# A nanobody against the ethanolamine utilization protein EutQ

The nanobody covered a patch of the ethanolamine utilization protein EutQ where strands and loops lay beside a helix near the end of the chain. The patch mixed tryptophan, proline and isoleucine with polar and charged side chains. All structures and binding outcomes described here were computed, not measured.

Target sequence: MTGVTVTKPSYSAAEDRDFGPAKIEHRTAGTALSKLGTYFMVFQEDFYSDPWQLQYEESIFVIKGQLRIREGDKVTVGDPGDLVVLPKGVIVEYGGDIGTEVVLSITPVNWRDEI

Starting nanobody: EVQLVESGGGVVQPGGSLRLSCVASRIIYRILMMAWYRQTPGNQRDWLATITKEGEAVYADSVKGRFTVSRDNAKNTVYLQMNSLRPEDTALYYCRDLYYDYWGQGTLVTVSS

Backbone model:
């Protein structure tokens, strides 16, 4: 439970779940982290997610492809190497080119327990 | 164990109005981020509207200006007011809690002359 650990990509259909157009994996599940949650997303379709209001703070690092975060009429674009920052309370839709990969972190990871 | 139950569907003429309700069955469960969808046979569910627990609403372009989502937290209920109904609004209507992915069973709306 304590100490430095490494987590490996699972990429299992049974363990990955959908979030709108993307598959998402909770890469820090079962680790000693209690506040920070880190997820990997791979966009598989070319539509935007339904609107989602964040109950947490989020940062998204773009590994490859192009991330698009839509907020009403405004679209914020993330290219590889960019960091996209989403404050608590924003209502956004998640999109991206098919094949786009990102890593995102949220805090608190247990946000469902606090709302 | 939580059940969302839609009601208020029925048959209405074009140009008419209906108000749908969606109530959660367990008193200890509070509705959170709620959304309405509709589905016609052979098609995927279409998102229509979302309402935050604070009451801020977002609408699909296809229903903006005609449909209004609202909530009554004391009654653990979300509503969809549908005005200026058209035959293409004929569908099975579902509510959903987005944060926990709970779905209702649906209520049928038929718009026909």
């Amino acid at each position: 439970m304590t100490g430095v650990t490494v987590t490996k990509p699972s990429y299992s259909a049974a363990e990955d779940r959908d979030f709108g157009p993307a598959k998402i994996e909770h890469r820090t599940a079962g680790t000693a982290l209690s506040k920070l949650g880190t997820y990997f997303m791979v966009f598989q379709e070319d539509f935007y997610s339904d609107p989602w209001q964040l109950q947490y703070e989020e940062s998204i690092f773009v590994i490859k492809g192009q991330l698009r975060i839509r907020e009403g009429d405004k679209v914020t674009v993330g290219d590889p190497g960019d960091l996209v920052v989403l404050p608590k309370g924003v209502i956004v839709e998640y999109g991206g080119d098919i094949g786009t990969e990102v890593v995102l972190s949220i805090t608190p990871v247990n946000w469902r327990d606090e709302i | 164990e939580v059940q969302l139950v839609e009601s208020g569907g029925g048959v209405v003429q074009p140009g008419g109005s209906l108000r749908l309700s969606c109530v959660a069955s367990r008193i200890i469960y509070r509705i959170l981020m709620m959304a309405w969808y509709r589905q016609t046979p052979g098609n995927q569910r279409d998102w229509l509207a979302t309402i935050t627990k604070e009451g801020e609403a977002v609408y699909a372009d296809s229903v903006k200006g005609r449909f209004t989502v609202s909530r009554d937290n004391a009654k653990n209920t979300v509503y969809l007011q549908m005005n200026s109904l058209r035959p293409e609004d004929t569908a099975l209507y579902y509510c959903r809690d987005l944060y926990y992915d709970y779905w209702g069973q649906g209520t049928l709306v038929t718009v026909s002359s």

Residues are numbered sequentially along each chain, not by an antibody scheme. The binder's three recognition loops (CDRs) all took part: CDR1 met the target's Trp52, Gln53 and Ile115, CDR2 covered its Pro51, Gln53 and Ile91, and CDR3 reached across to Trp111 and Arg112 in the helix. The binder's framework added Tyr37 and Trp47, both against target Asp50.

## 1. Leu32 to Tyr, Lys53 to Met, Leu98 to Asn

Mutating binder Leu32 to Tyr, Lys53 to Met and Leu98 to Asn sharply decreased predicted affinity. Leu32 had rested against target Ile115, while the other two made little contact. The variant had no reliable pose, leaving the cause uncertain.

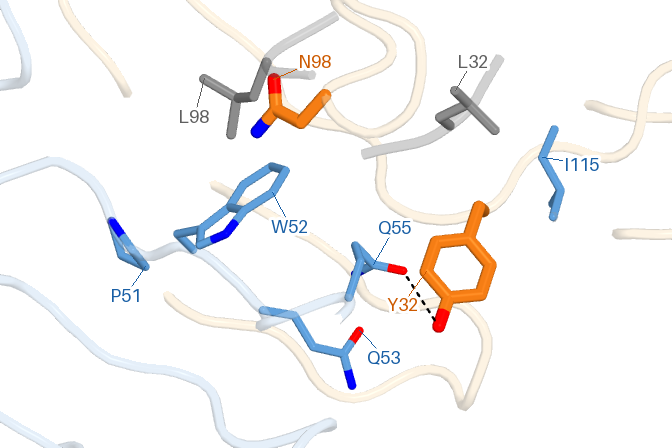
Leu32 to Tyr and Leu98 to Asn are shown with old side chains gray, new ones orange, and target residues, including Trp52 and Ile115, blue. These views use one predicted model apiece and draw its polar contacts as dashes; a bond that most other predictions lack is treated as absent in the text.

## 2. Arg96 to Met, Tyr99 to Phe

With Arg96 to Met and Tyr99 to Phe in CDR3, computed binding went far down. Tyr99 had lain against target Trp52, Gln55, Trp111 and Ile115, hydrogen bonding to Gln55 and the Gln53 backbone. Losing its hydroxyl may have mattered, as may losing a positive charge near target Asp50, but no dependable pose emerged.

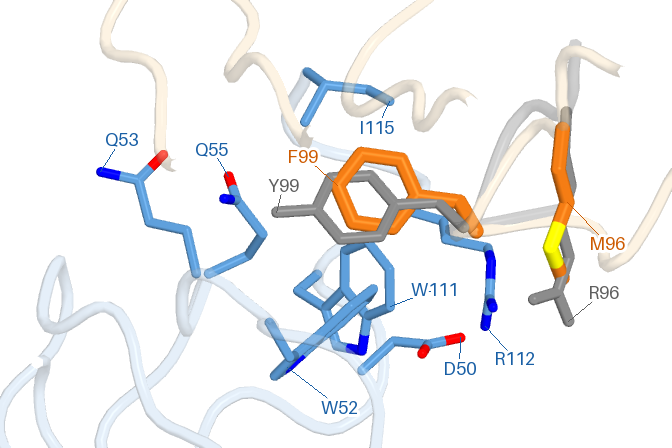
Tyr99 to Phe and Arg96 to Met appear with target Asp50, Gln55 and Trp111.

## 3. Met33 to His, Tyr99 to Asn

Changing binder Met33 to His and Tyr99 to Asn was predicted to destabilize the complex severely. Both original residues had touched target Trp52, so the more polar pair perhaps covered its ring poorly. Their new contacts could not be established.

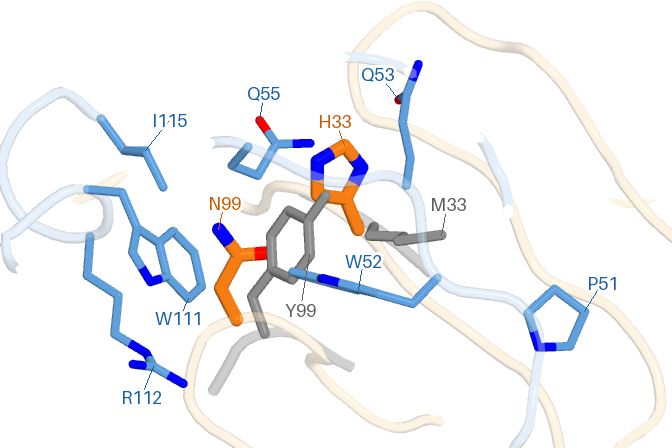
Tyr99 to Asn and Met33 to His are drawn with target Trp52, Gln53 and Trp111.

## 4. Leu32 to Asp, Glu54 to Lys, Tyr99 to Phe

The binder mutations Leu32 to Asp, Glu54 to Lys and Tyr99 to Phe greatly decreased predicted affinity. The pose was uncertain. A carboxylate beside nonpolar target Ile115 was one plausible cost, inseparable from the lost hydroxyl and the charge reversal near target Gln53.

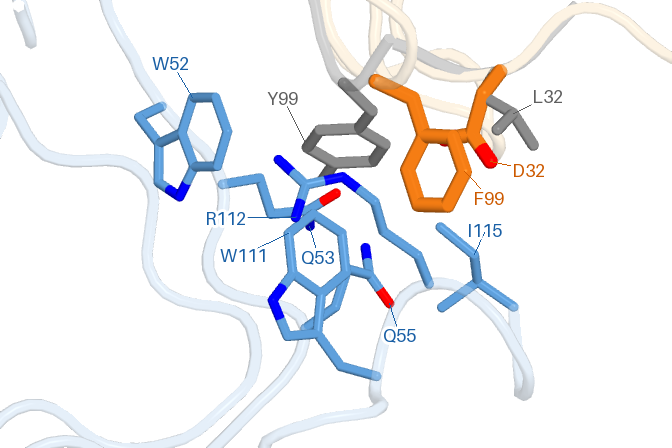
Tyr99 to Phe and Leu32 to Asp are laid onto the earlier pose, beside target Gln55 and Ile115.

## 5. Glu56 to Asp

Shortening Glu56 to Asp in CDR2 left computed binding essentially unchanged. Glutamate had leaned on target Ile91, whereas aspartate only grazed it, suggesting that this contact contributed little. The starting nanobody remained the best design so far.

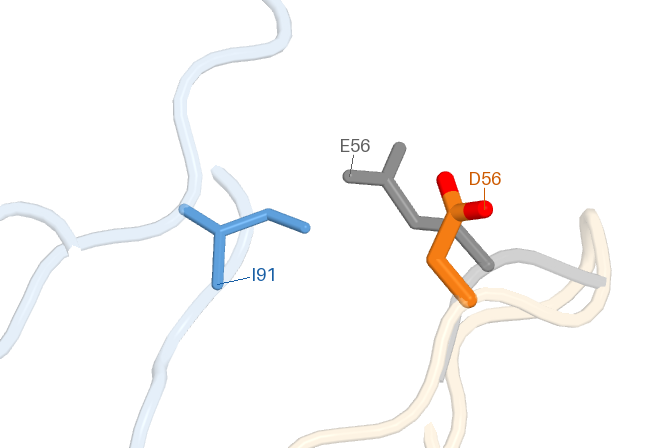
Glu56 to Asp is shown beside target Ile91.

## 6. Leu32 to Phe, Thr52 to Met, Tyr99 to Phe

Together, binder Leu32 to Phe, Thr52 to Met and Tyr99 to Phe were predicted to diminish binding. Thr52 had fitted against target Gln53 and Ile91. Extra bulk there or at position 32 may have crowded the interface, though no trustworthy pose was available to confirm it.

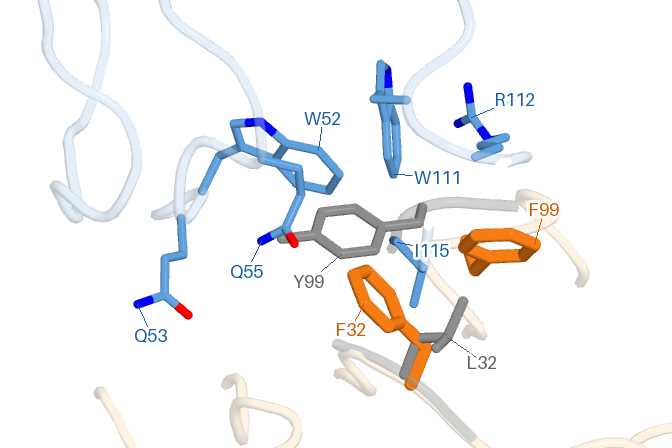
Tyr99 to Phe and Leu32 to Phe appear with target Gln55, Trp111 and Ile115.

## 7. Met33 to Ile

The single CDR1 mutation Met33 to Ile sent computed binding steeply down. Methionine had lain along target Trp52 and Gln53, and the variant could not be placed reliably. Since both side chains are nonpolar, isoleucine's shorter, branched shape was the likely problem.

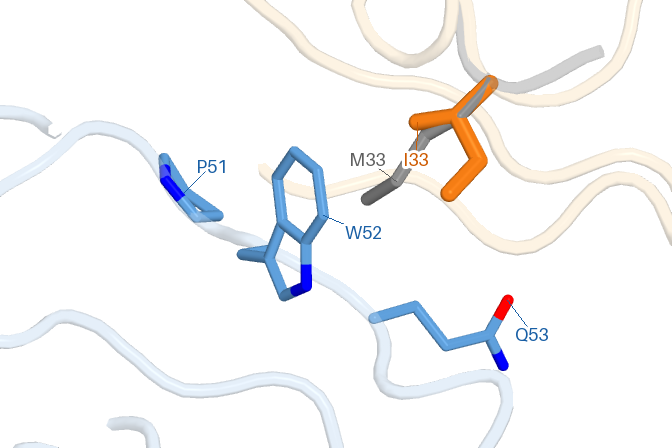
Met33 to Ile is laid onto the earlier pose, with target Pro51, Trp52 and Gln53.

## 8. Thr52 to Glu

In CDR2, Thr52 to Glu was predicted to destabilize the complex strongly. No clear pose remained. The space that threonine had occupied against target Gln53 and Ile91 probably could not accommodate a long, charged side chain.

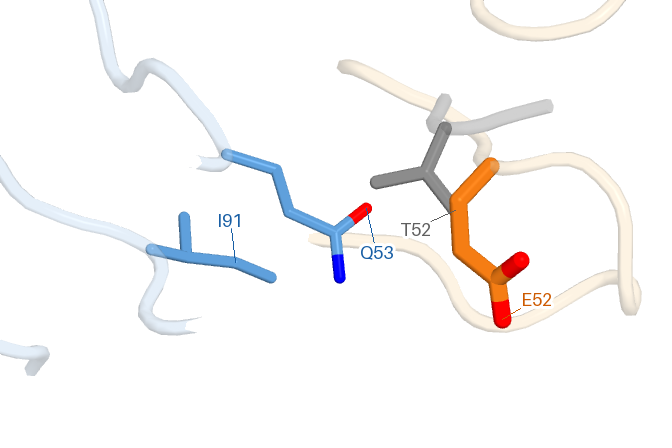
Thr52 to Glu is shown with target Gln53 and Ile91.

## 9. Tyr99 to Asp

On mutation of binder Tyr99 to Asp, predicted affinity decreased sharply. The new contacts were unresolved, but tyrosine's neighbors had included target Trp111 and Ile115. Such nonpolar groups would presumably do little to repay a carboxylate for shedding its water.

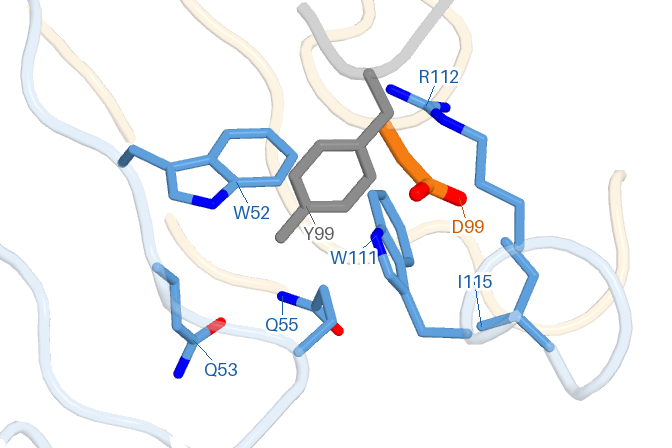
Tyr99 to Asp appears among target Trp52, Gln55, Trp111 and Ile115.

## 10. Leu32 to Val

Trimming Leu32 to Val in CDR1 was predicted to diminish binding greatly. Valine may have been too short to reach target Ile115 as leucine had, although the uncertain pose left this unconfirmed. The starting nanobody was still the best design so far.

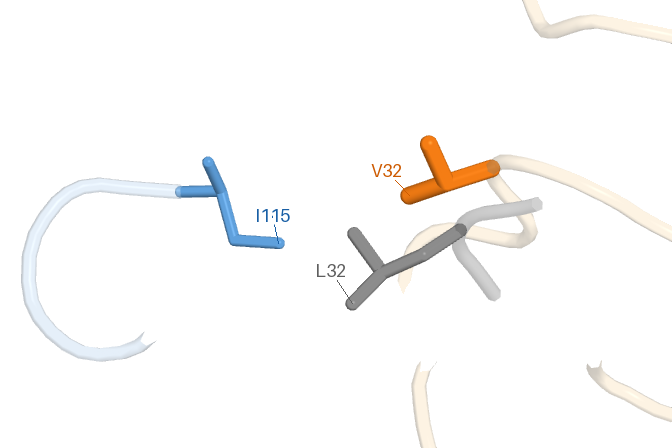
Leu32 to Val is drawn beside target Ile115.

## 11. Met33 to Gln, Glu56 to Ile, Tyr100 to Phe

With binder Met33 to Gln, Glu56 to Ile and Tyr100 to Phe, predicted affinity increased. Gln33, unbranched like methionine, kept the packing against target Trp52 and Gln53 and added a hydrogen bond to the Gln53 backbone. Ile56 only brushed target Ile91. Phe100 lost tyrosine's hydrogen bond to the backbone of target Arg112, but stayed against that residue and reached Ile115.

Nearby, binder Leu98 replaced Tyr99 against target Trp52, and Tyr99 lost its bond to the Gln53 backbone. No single mutation could be credited, and all three were carried forward.

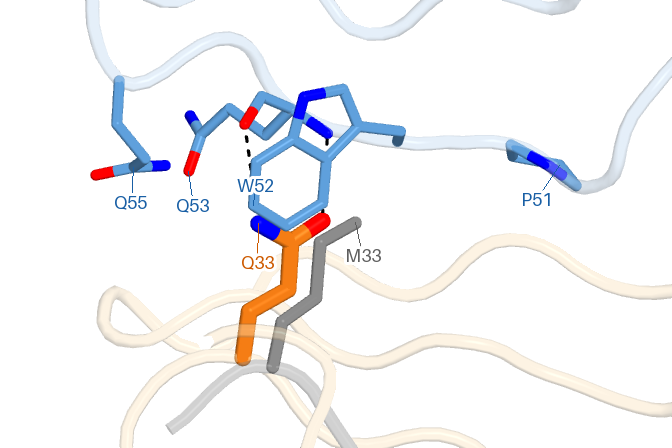
Met33 to Gln is shown with target Pro51, Trp52, Gln53 and Gln55.

## 12. Thr50 to Ser, Thr52 to Asp, Lys53 to His

Combining Thr50 to Ser, Thr52 to Asp and Lys53 to His in CDR2 drove computed binding far below that of the best design so far. Of these, only Thr52 had made substantial contact. No reliable pose emerged, but a charge near target Ile91 was again a plausible cause.

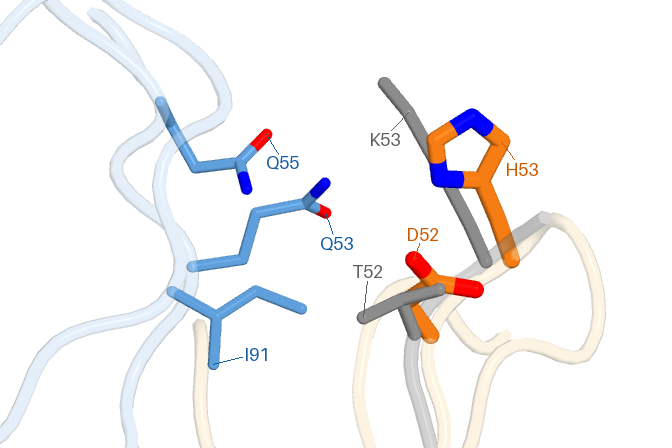
Thr52 to Asp and Lys53 to His are laid onto the earlier pose, with target Gln53, Gln55 and Ile91.

## 13. Tyr99 to Val

The CDR3 mutation Tyr99 to Val was predicted to stabilize the complex, and it was kept. Valine gave up the contacts with target Gln55 and Ile115, retaining the packing on Trp111 and a hydrogen bond from its own backbone to Arg112. Lost contacts alone did not explain the gain. Possibly, with binder Gln33 and Leu98 doing part of tyrosine's former work, a compact nonpolar residue fitted more easily.

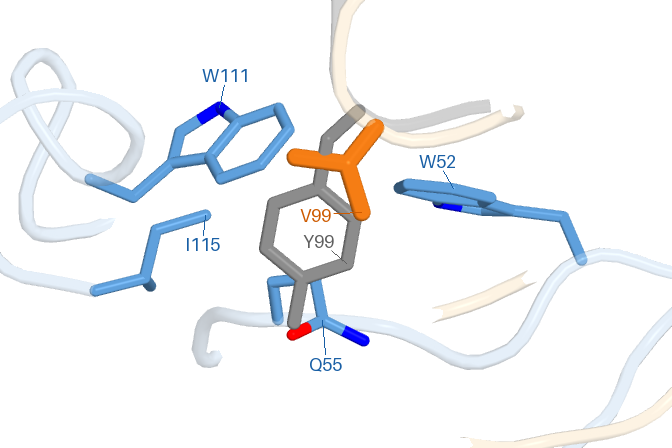
Tyr99 to Val appears with target Trp52, Gln55, Trp111 and Ile115.

## 14. Gln33 to Tyr, Glu54 to Asn

Changing binder Gln33 to Tyr and Glu54 to Asn caused a large decrease in predicted affinity. Glu54 had scarcely met the target, so suspicion fell on the bulky ring replacing the amide bonded to the backbone of target Gln53. The pose was too uncertain to settle this.

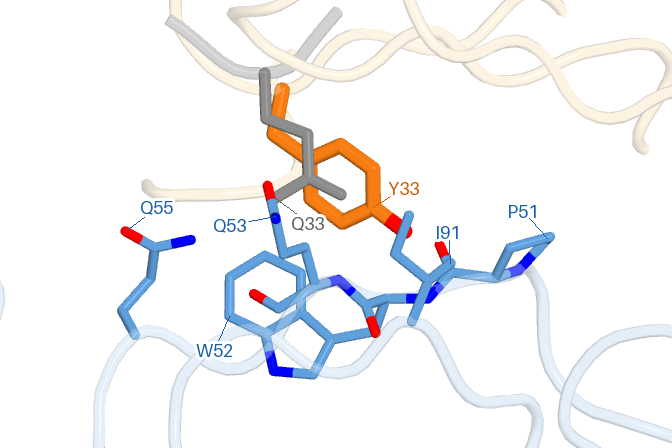
Gln33 to Tyr is drawn with target Trp52, Gln53 and Ile91.

## 15. Ile28 to Asp, Ile31 to Leu

In CDR1, Ile28 to Asp and Ile31 to Leu were together predicted to boost binding, and both joined the best design so far. Neither position touched the target consistently before or after, so their contacts offered no explanation. An indirect effect on loop shape was possible.

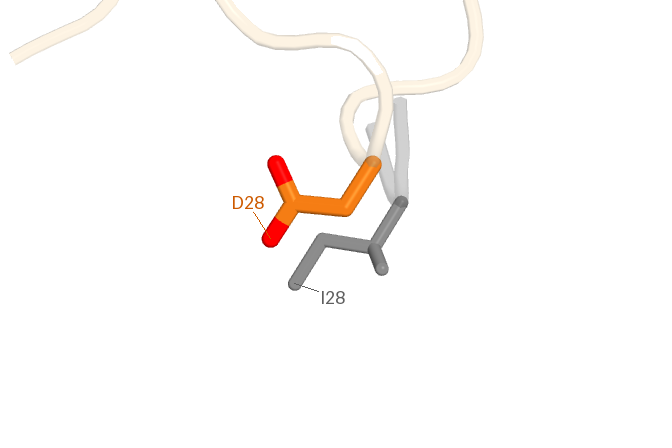
Ile28 to Asp is shown with no target residue close enough to draw.

## 16. Thr52 to Asn

After the lone binder mutation Thr52 to Asn, computed binding went down steeply. Asparagine stayed against target Gln53 and gained a hydrogen bond to it, but lost the packing on Ile91. So did binder Ile56, which by then had settled against that residue. The new bond apparently could not make up for uncovering this nonpolar surface.

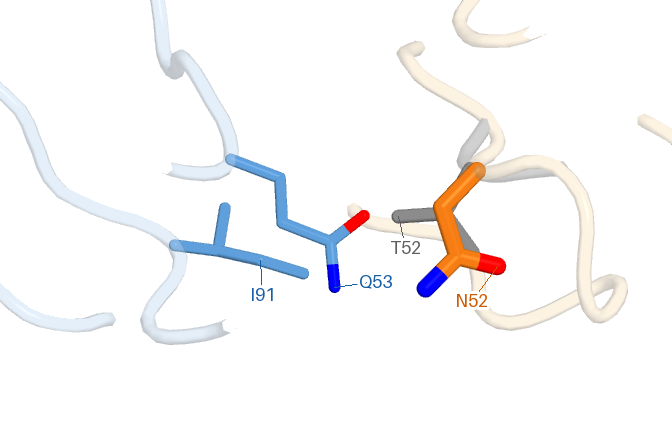
Thr52 to Asn appears beside target Gln53 and Ile91.

## 17. Lys53 to Ile, Gly55 to Ser, Leu98 to Gln

The variant with binder Lys53 to Ile, Gly55 to Ser and Leu98 to Gln decreased predicted affinity. Ile53 and Ser55 made little or no contact. Gln98 remained against target Trp52 and hydrogen bonded to the Pro51 backbone. Elsewhere, binder Glu54 bonded to target Gln53, Arg96 formed a salt bridge with target Asp50, and Val99 met target Trp52, while Gln33 lost its packing on target Gln53. That loss, or the cost of burying polar groups, may have outweighed the additions.

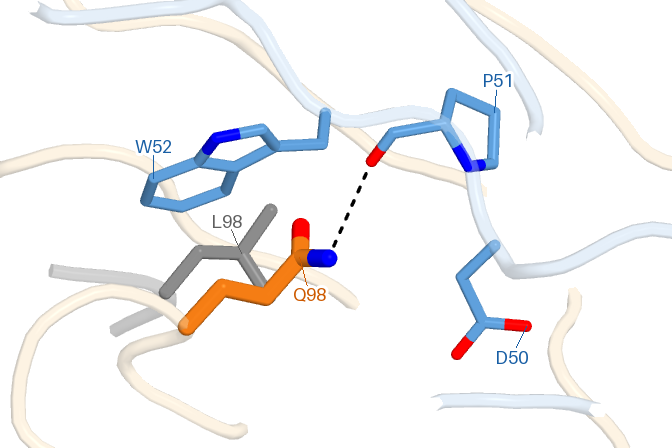
Leu98 to Gln is shown with target Asp50, Pro51 and Trp52.

## The resulting design and the preferences of EutQ

Variant 15 was the best overall, carrying Ile28 to Asp, Ile31 to Leu, Met33 to Gln, Glu56 to Ile, Tyr99 to Val and Tyr100 to Phe. Its predicted affinity was far above that of the starting nanobody, and its interface was modelled with moderate confidence.

Final nanobody: EVQLVESGGGVVQPGGSLRLSCVASRIDYRLLQMAWYRQTPGNQRDWLATITKEGIAVYADSVKGRFTVSRDNAKNTVYLQMNSLRPEDTALYYCRDLVFDYWGQGTLVTVSS

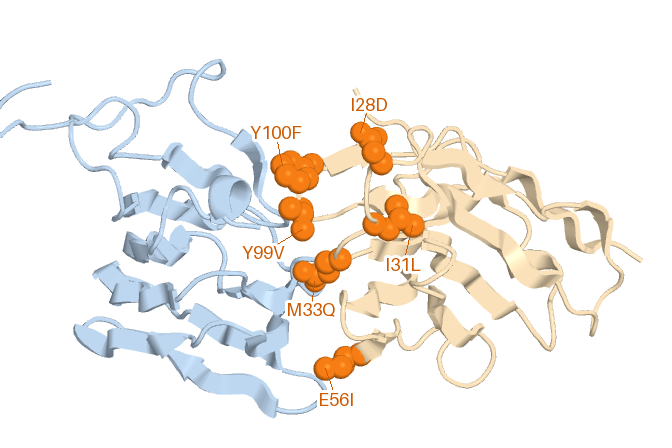
The whole final complex is shown with the target pale blue, the binder pale orange and the mutated side chains as orange spheres.

The predictions favored a closely fitted, largely nonpolar binder surface with well-placed hydrogen bonds. At the target's Trp52 and Gln53, they favored a slender glutamine at binder position 33, able to reach the backbone, with Leu98 also against the tryptophan. Target Ile91 was covered by a compact Thr52 and by Ile56. Toward the helix, binder Leu32 met Ile115, a small nonpolar Val99 lay against Trp111 and, in the final model, Ile115, and the Phe100 ring rested on Arg112. Binder Tyr37, Trp47 and Val58 covered target Asp50 and Pro51 but were never varied.

The single mutations argued against shortening Leu32, branching near the backbone at position 33, enlarging Thr52 to a polar or acidic residue, and placing an acid at position 99. Extra hydrogen bonds did not ensure stronger predicted binding, particularly when existing packing was lost along the way.